# Editing a helical minibinder against TsaE

The target is TsaE from Cyanophyceae, a protein involved in making the tRNA modification threonylcarbamoyladenosine.

Target sequence: MPDAGLPHPESPTTEPSDLTATLPNAEATRALGEHWGRSLPAGTVLLLYGDLGSGKTTLVQGIGKGLGIVDPIVSPTFTLINEYLEGRLPLYHFDLYRLTNADTHGLAPDIYWDSTEYEPGLVVVEWAERLEYYPPQYLKIELSIEPRISGRSIHITPFGLNIFEVLFDGIFSNV

Starting 80-residue binder: SEEYLERRERRLKEEVESAKEDFAEGVEILMDAAGGDPENFTPNMQKIHDRKQEAFEQYIANLHEMIEETERQLRRVRRQ

Backbone model:
């Protein structure tokens, strides 16, 4: 059942729950993803928002590299999910861009994040605004094009998570 | 209405072209990783490619059926 947009608890009590940063080029986006692939714990769900060209796939390619996946990461635009099992953790990569244009609705991404049927890993969902149902814990990742430079802006909001130090330290350390 | 059906036909035709572009981009990523030679695909790359191609072909076939149905409805409306 879709989440009705209820607010989620703030992560830290003494620091901002959100982070905004500038990614000056694709290499910076990839490096951030690489850090997350090396450091994020199993069971983490990343919900990616942003228009075409905002860097979502570049970020996922970085995550794959950080996990140690050697094959290229391609968005599963027609298959809705690709699984990569060779790295530090499984990567379950969704692309929901075409979900509303396909005449199929059997996608159940929750079986990937609730660790009942699949080994816990990283769940990464491109075009997450098309989800009808939200996990109880996730990182909301909003990417946007910076009009004044050839870079991107990233805005990160944790919901039900307290991995603030790893995520935010990684951003500052690697940028 | 005729306007609705014309808009639907245009959007479906635009989606056919967009899907072809996205399929080609995905194949290009795999080919680049293989040095331009599909004999260099790893077994996982081959599996991803084959699944993508099968799903793409089904998706395109479904779009063409929807376009044909929309065109039939337009002909019916235009005869009134």
């Amino acid at each position: 059942m879709p989440d009705a947009g209820l607010p989620h608890p703030e992560s830290p009590t003494t620091e901002p729950s959100d982070l905004t940063a500038t990614l000056p080029n694709a290499e910076a986006t990839r490096a951030l993803g690489e850090h997350w692939g090396r450091s994020l714990p199993a069971g983490t769900v990343l919900l990616l928002y942003g228009d075409l060209g905002s860097g979502k796939t570049t970020l996922v390619q970085g995550i794959g590299k950080g996990l140690g996946i050697v094959d290229p990461i391609v968005s599963p635009t027609f298959t809705l999910i690709n699984e990569y099992l060779e790295g530090r953790l499984p990567l379950y990569h969704f692309d929901l861009y075409r979900l509303t244009n396909a005449d199929t609705h059997g996608l159940a991404p929750d079986i990937y994040w609730d660790s009942t049927e699949y080994e816990p890993g990283l769940v990464v969902v491109e075009w997450a605004e098309r989800l009808e149902y939200y996990p109880p814990q996730y990182l909301k990742i909003e990417l946007s094009i910076e009009p004044r430079i050839s870079g991107r802006s990233i805005h990160i909001t944790p919901f039900g998570l307290n991995i603030f130090e790893v995520l935010f330290d990684g951003i500052f350390s690697n940028v | 209405s005729e306007e609705y059906l014309e808009r639907r036909e245009r959007r479906l035709k635009e989606e056919v072209e967009s899907a072809k572009e996205d399929f080609a981009e995905g194949v290009e990523i795999l080919m680049d990783a293989a040095g331009g030679d599909p004999e260099n695909f790893t077994p996982n790359m081959q599996k991803i490619h084959d699944r993508k191609q099968e799903a793409f072909e089904q998706y395109i076939a479904n779009l063409h059926e929807m376009i044909e149905e929309t065109e039939r409805q337009l002909r019916r409306v235009r005869r009134q």

The target site consists mainly of a loop from D71 to T79, a strand from I81 to Y84, and another loop carrying R98. The binder meets it with two helices and their connecting loop. Every structure and outcome here is computed by a predictive model, and none is measured. Each mutant is made from, and compared with, the best design so far, called the incumbent.

## Mutant 1: E15W and R51V

E15W with R51V is predicted to weaken binding greatly. In the incumbent, binder E15 forms a salt bridge with target R98, while binder R51 rests on target T79 and hydrogen-bonds to N82 and the I81 backbone. The mutant cannot be placed reliably, plausibly because the hydrophobic replacements give up these polar links.

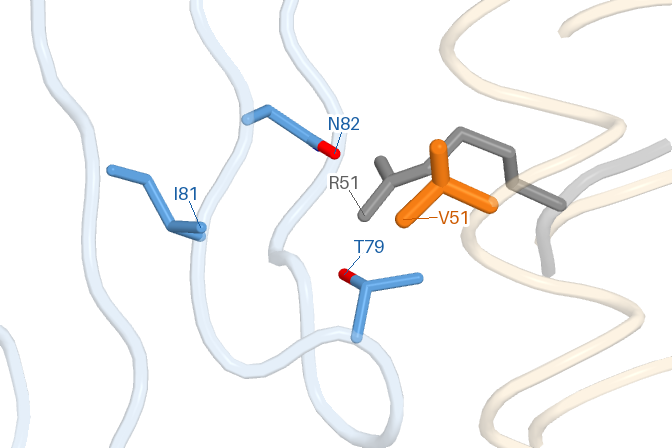
R51V near target T79, I81 and N82, with the old side chain gray, the new one orange and target residues blue. In every panel, a dashed line is a polar contact in that particular model; the text follows the consensus of the predictions, so the two can differ.

## Mutant 2: N44Q and A61E

With N44Q and A61E, the design is predicted to bind much more weakly. Binder residue 44 exchanges its hydrogen bond to target D71 for one to the E83 backbone, still touching D71. Binder residue 61 has no stable contact before or after. These contacts do not explain so large a loss.

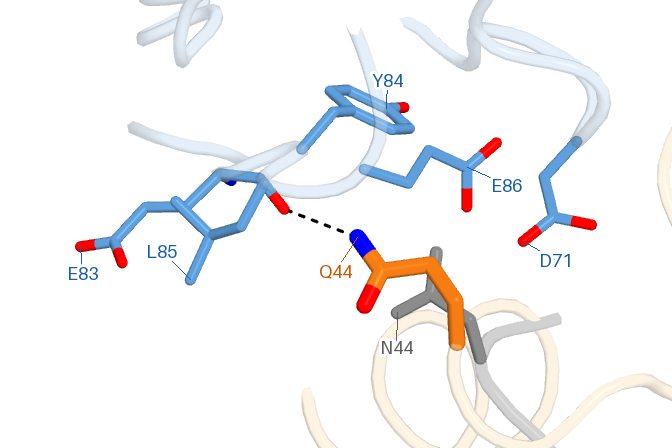
N44Q beside target D71 and E83 to E86.

## Mutant 3: A19D and F23K

The pair A19D and F23K is predicted to weaken binding. Both first-helix positions still touch target F78, and binder D19 adds a salt bridge to target R98. Surrounding an aromatic ring with charged groups in place of nonpolar ones probably costs more than the bridge returns.

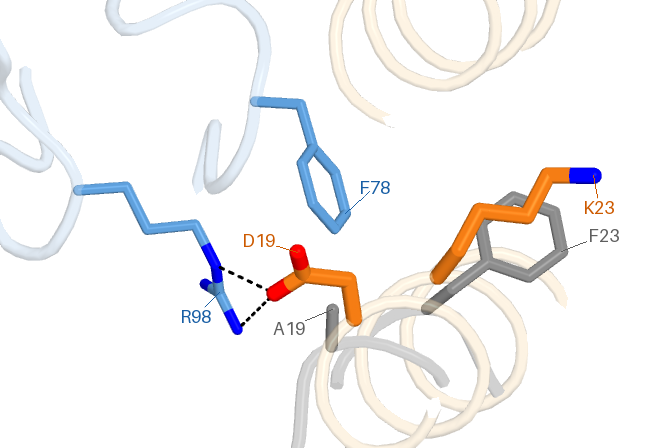
A19D and F23K with target F78 and R98.

## Mutant 4: N44Q and K52E

Combining N44Q with K52E is predicted to strengthen binding. Binder K52, on the second helix, hydrogen-bonds to the backbone of target S75. Its replacement lies against target P76 and F78 and hydrogen-bonds to the backbone of T77, F78 and T79, plus the T79 side chain. A carboxylate can accept bonds from successive backbone NH groups, which likely suits this loop. Binder Q44 touches target D71 without the former hydrogen bond. Neither edit is tested alone, and both enter the new incumbent.

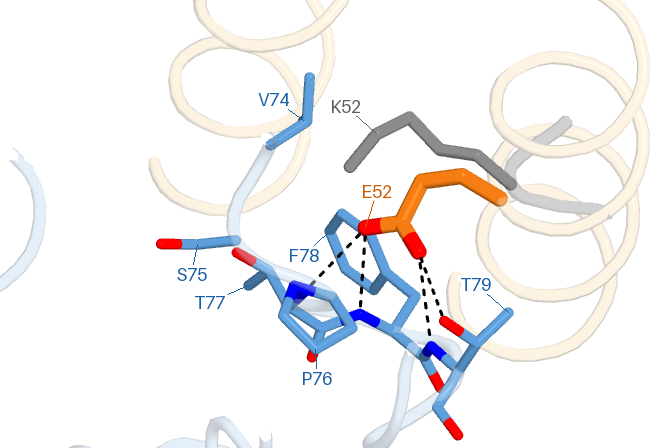
K52E along the target loop from V74 to T79.

## Mutant 5: L30F and Y59W

The mutant carrying L30F and Y59W is predicted to bind more tightly. On the binder's first helix, F30 covers target P72 as well as the V74 that leucine reaches. On the second, W59 keeps tyrosine's contacts with target F78 and R98 and adds T100. The broader aromatic surfaces seem to outweigh two losses: binder Q44 leaves target D71, and binder R51 gives up its bond to the target I81 backbone. Both edits are carried forward.

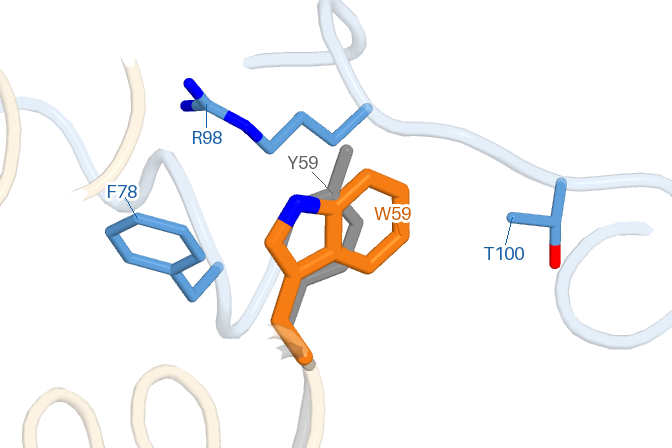
Y59W against target F78, R98 and T100.

## Mutant 6: E15R and E52Q

Much weaker binding is predicted for E15R with E52Q. Reversing the charge at binder position 15 removes the salt bridge to target R98. Binder Q52 still hydrogen-bonds to the target loop, but gains S75 and loses T77. A neutral amide may fit there less well than a carboxylate, though either edit could be responsible.

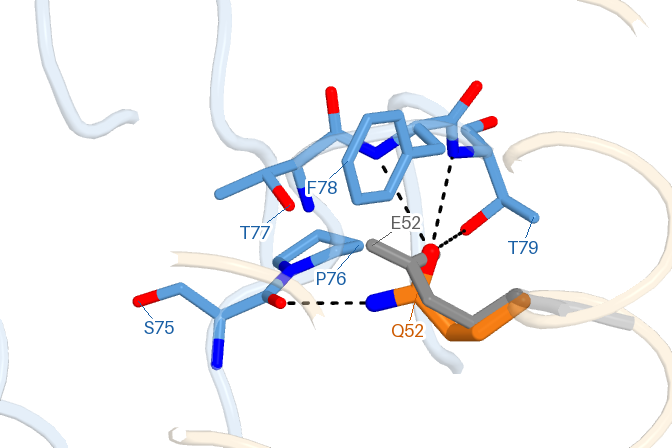
E52Q beside target S75 to T79.

## Mutant 7: I48A and R51D

Together, I48A and R51D are predicted to weaken binding sharply. In the incumbent, binder I48 sits against target N82 and Y84, and binder R51 against target T79. The mutant yields no dependable complex, perhaps because shorter side chains leave the second helix poorly supported near the strand.

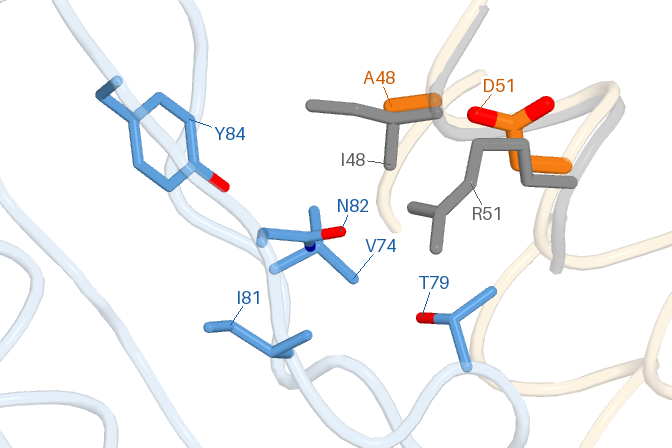
I48A and R51D near target T79, N82 and Y84.

## Mutant 8: D22A and E52A

The double edit D22A and E52A is predicted to make binding far weaker. Binder A22 touches target F78 but cannot replace aspartate's salt bridge to R98. Binder A52 only grazes target F78 and T79, and its methyl group offers no hydrogen bonds. Losing both polar anchors probably explains the result.

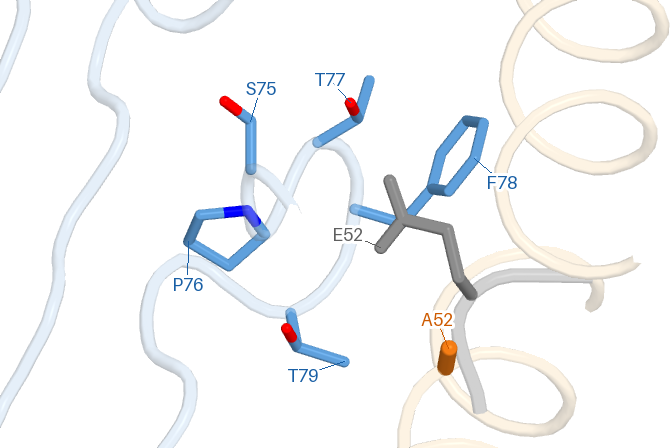
E52A with target S75 to T79.

## Mutant 9: D22F and F30L

D22F, paired with the reversion F30L, is predicted to weaken binding. Binder F22 reaches a largely hydrophobic target patch of L52, T77, F78, Y97 and W127. However, target R98 loses its salt bridges to binder positions 15 and 22, and target P72 loses contact with binder positions 29 and 30. The new packing apparently does not compensate.

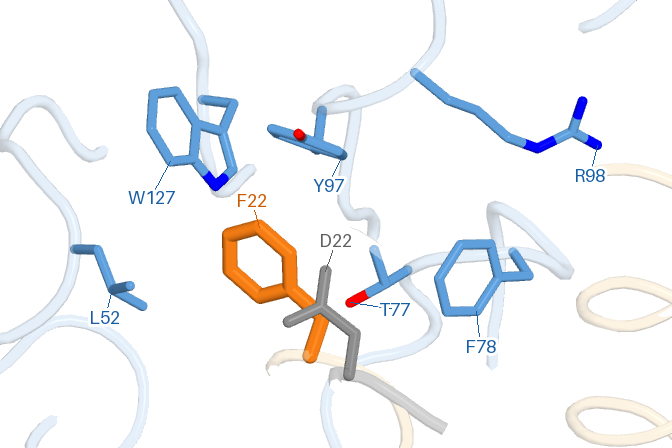
D22F among target L52, F78, Y97, R98 and W127.

## Mutant 10: F30N and E52I

A design with F30N and E52I is predicted to bind far more weakly, and its placement is uncertain. Both edits plausibly mismatch their surroundings: polar asparagine replaces the ring covering target P72 and V74, while nonpolar isoleucine replaces the carboxylate bonded to target T77 through T79.

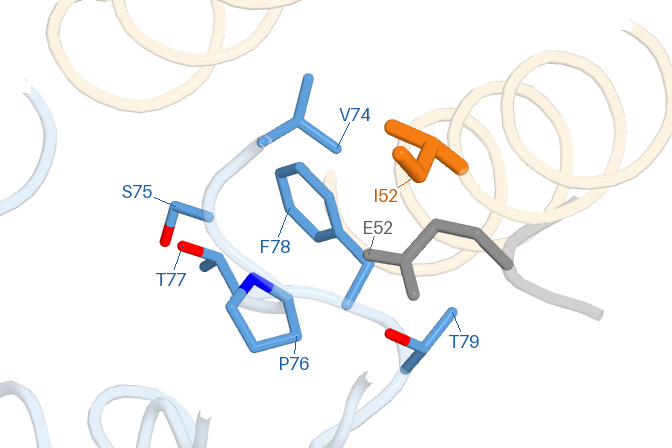
E52I near target V74 to T79.

## Mutant 11: D22E and R51M

D22E plus R51M is predicted to weaken binding substantially. Binder E22 preserves the salt bridge to target R98, whereas binder M51 keeps little of arginine's contact with target T79. Lost packing or a strained bridge may contribute, but the contacts hardly account for the size of the effect.

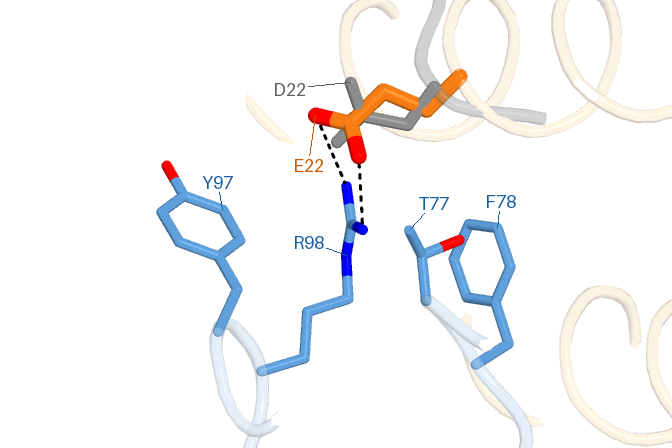
D22E with target T77, F78, Y97 and R98.

## Mutant 12: I48F and E52N

For I48F with E52N, the prediction is weaker binding. Binder F48 meets target N82 and Y84, as isoleucine does. Binder N52 merely brushes target F78 and T79, suggesting that this shorter, neutral side chain cannot sustain glutamate's hydrogen bonds.

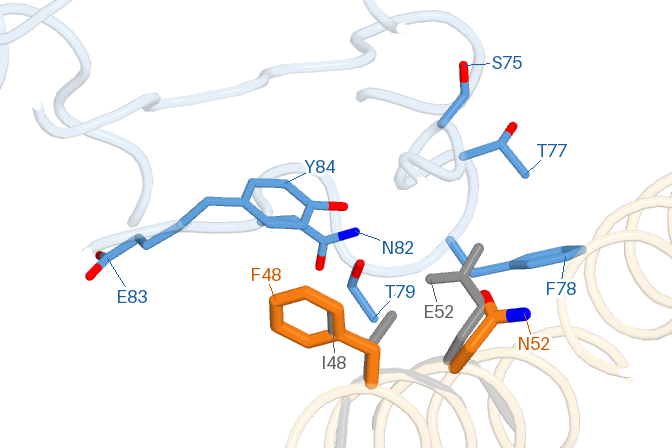
E52N and I48F facing target F78, T79, N82 and Y84.

## Mutant 13: D22W and M45Y

Introducing D22W and M45Y is predicted to weaken binding greatly. Binder W22 lies against target L52, Y97 and W127, and the salt bridges to R98 disappear. Binder residue 45 shifts from target D71 and P72 to P72 and V74, while binder I29 and F30 lose target P72. The added bulk may displace useful neighbors.

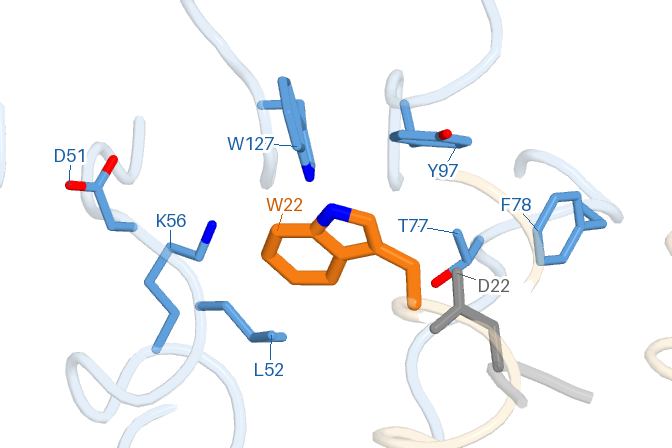
D22W amid target L52, F78, Y97 and W127.

## Mutant 14: E15L and A55R

The E15L and A55R mutant is predicted to bind much more weakly. Binder R55 retains alanine's contacts with target F78 and T79, adding a hydrogen bond to the F78 backbone and a salt bridge to D103. Binder L15, however, loses the bridge to target R98. That loss, or the cost of accommodating arginine, may outweigh the gains.

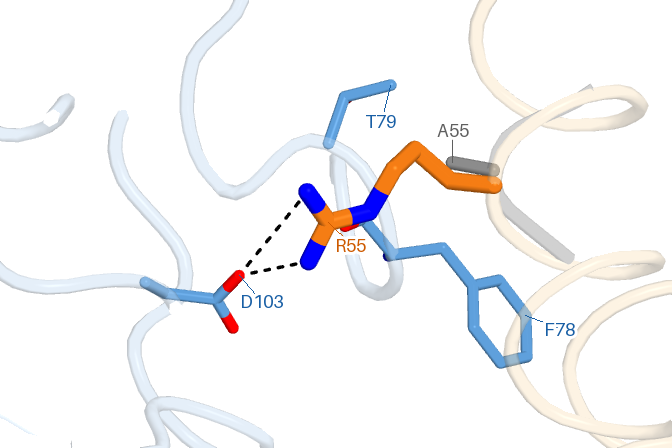
A55R with target F78, T79 and D103.

## Mutant 15: D22E and E52V

D22E with E52V is predicted to weaken binding severely, and no reliable complex emerges. Glutamate at binder position 22 keeps the charge that pairs with target R98, but valine's side chain cannot hydrogen-bond to the target loop. This is a plausible cause, although the edits are not separated.

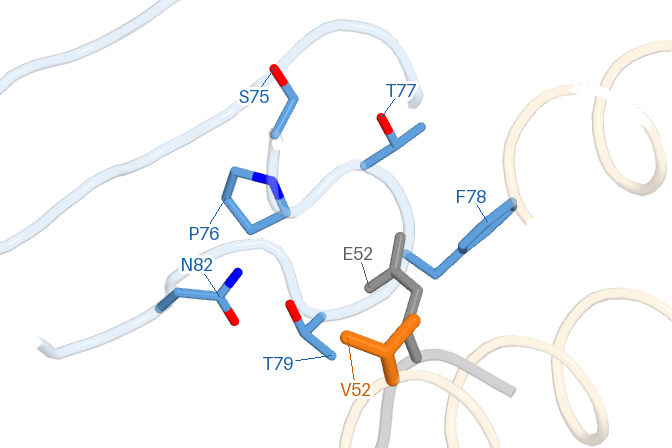
E52V near target S75 to T79 and N82.

## The resulting design

The best design is mutant 5, which carries L30F, N44Q, K52E and Y59W. It is predicted to bind far more tightly than the start, with a confidently modelled interface.

Final sequence: SEEYLERRERRLKEEVESAKEDFAEGVEIFMDAAGGDPENFTPQMQKIHDREQEAFEQWIANLHEMIEETERQLRRVRRQ

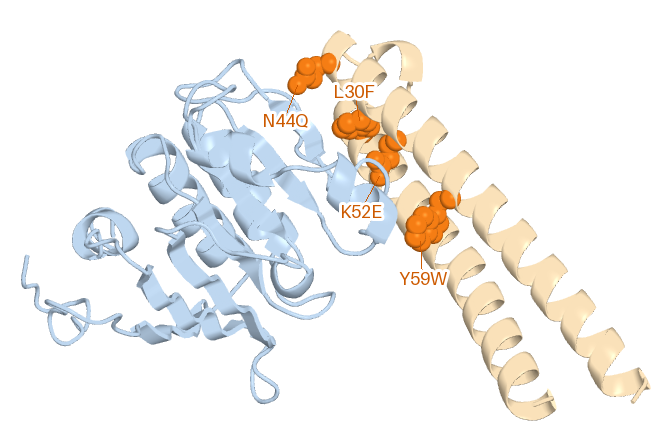
The final complex, with the target pale blue, the binder pale orange and the changed side chains as orange spheres.

## What this target wants

The predictions favor glutamate at binder position 52, hydrogen-bonded to target T77 through T79, and acidic binder E15 and D22 paired with target R98. They also favor aromatic binder residues: F30 over target P72 and V74, and W59 over target F78, R98 and T100. Binder I48 and R51 support the second helix, while nonpolar binder A19, A55 and F56 surround target F78.

Because edits come in pairs, these individual preferences are inferences. The predictions argue against neutralizing or shortening binder E52, replacing binder R51, placing charges at binder positions 19 and 23 together, and trading the salt bridges to target R98 for extra hydrophobic contact.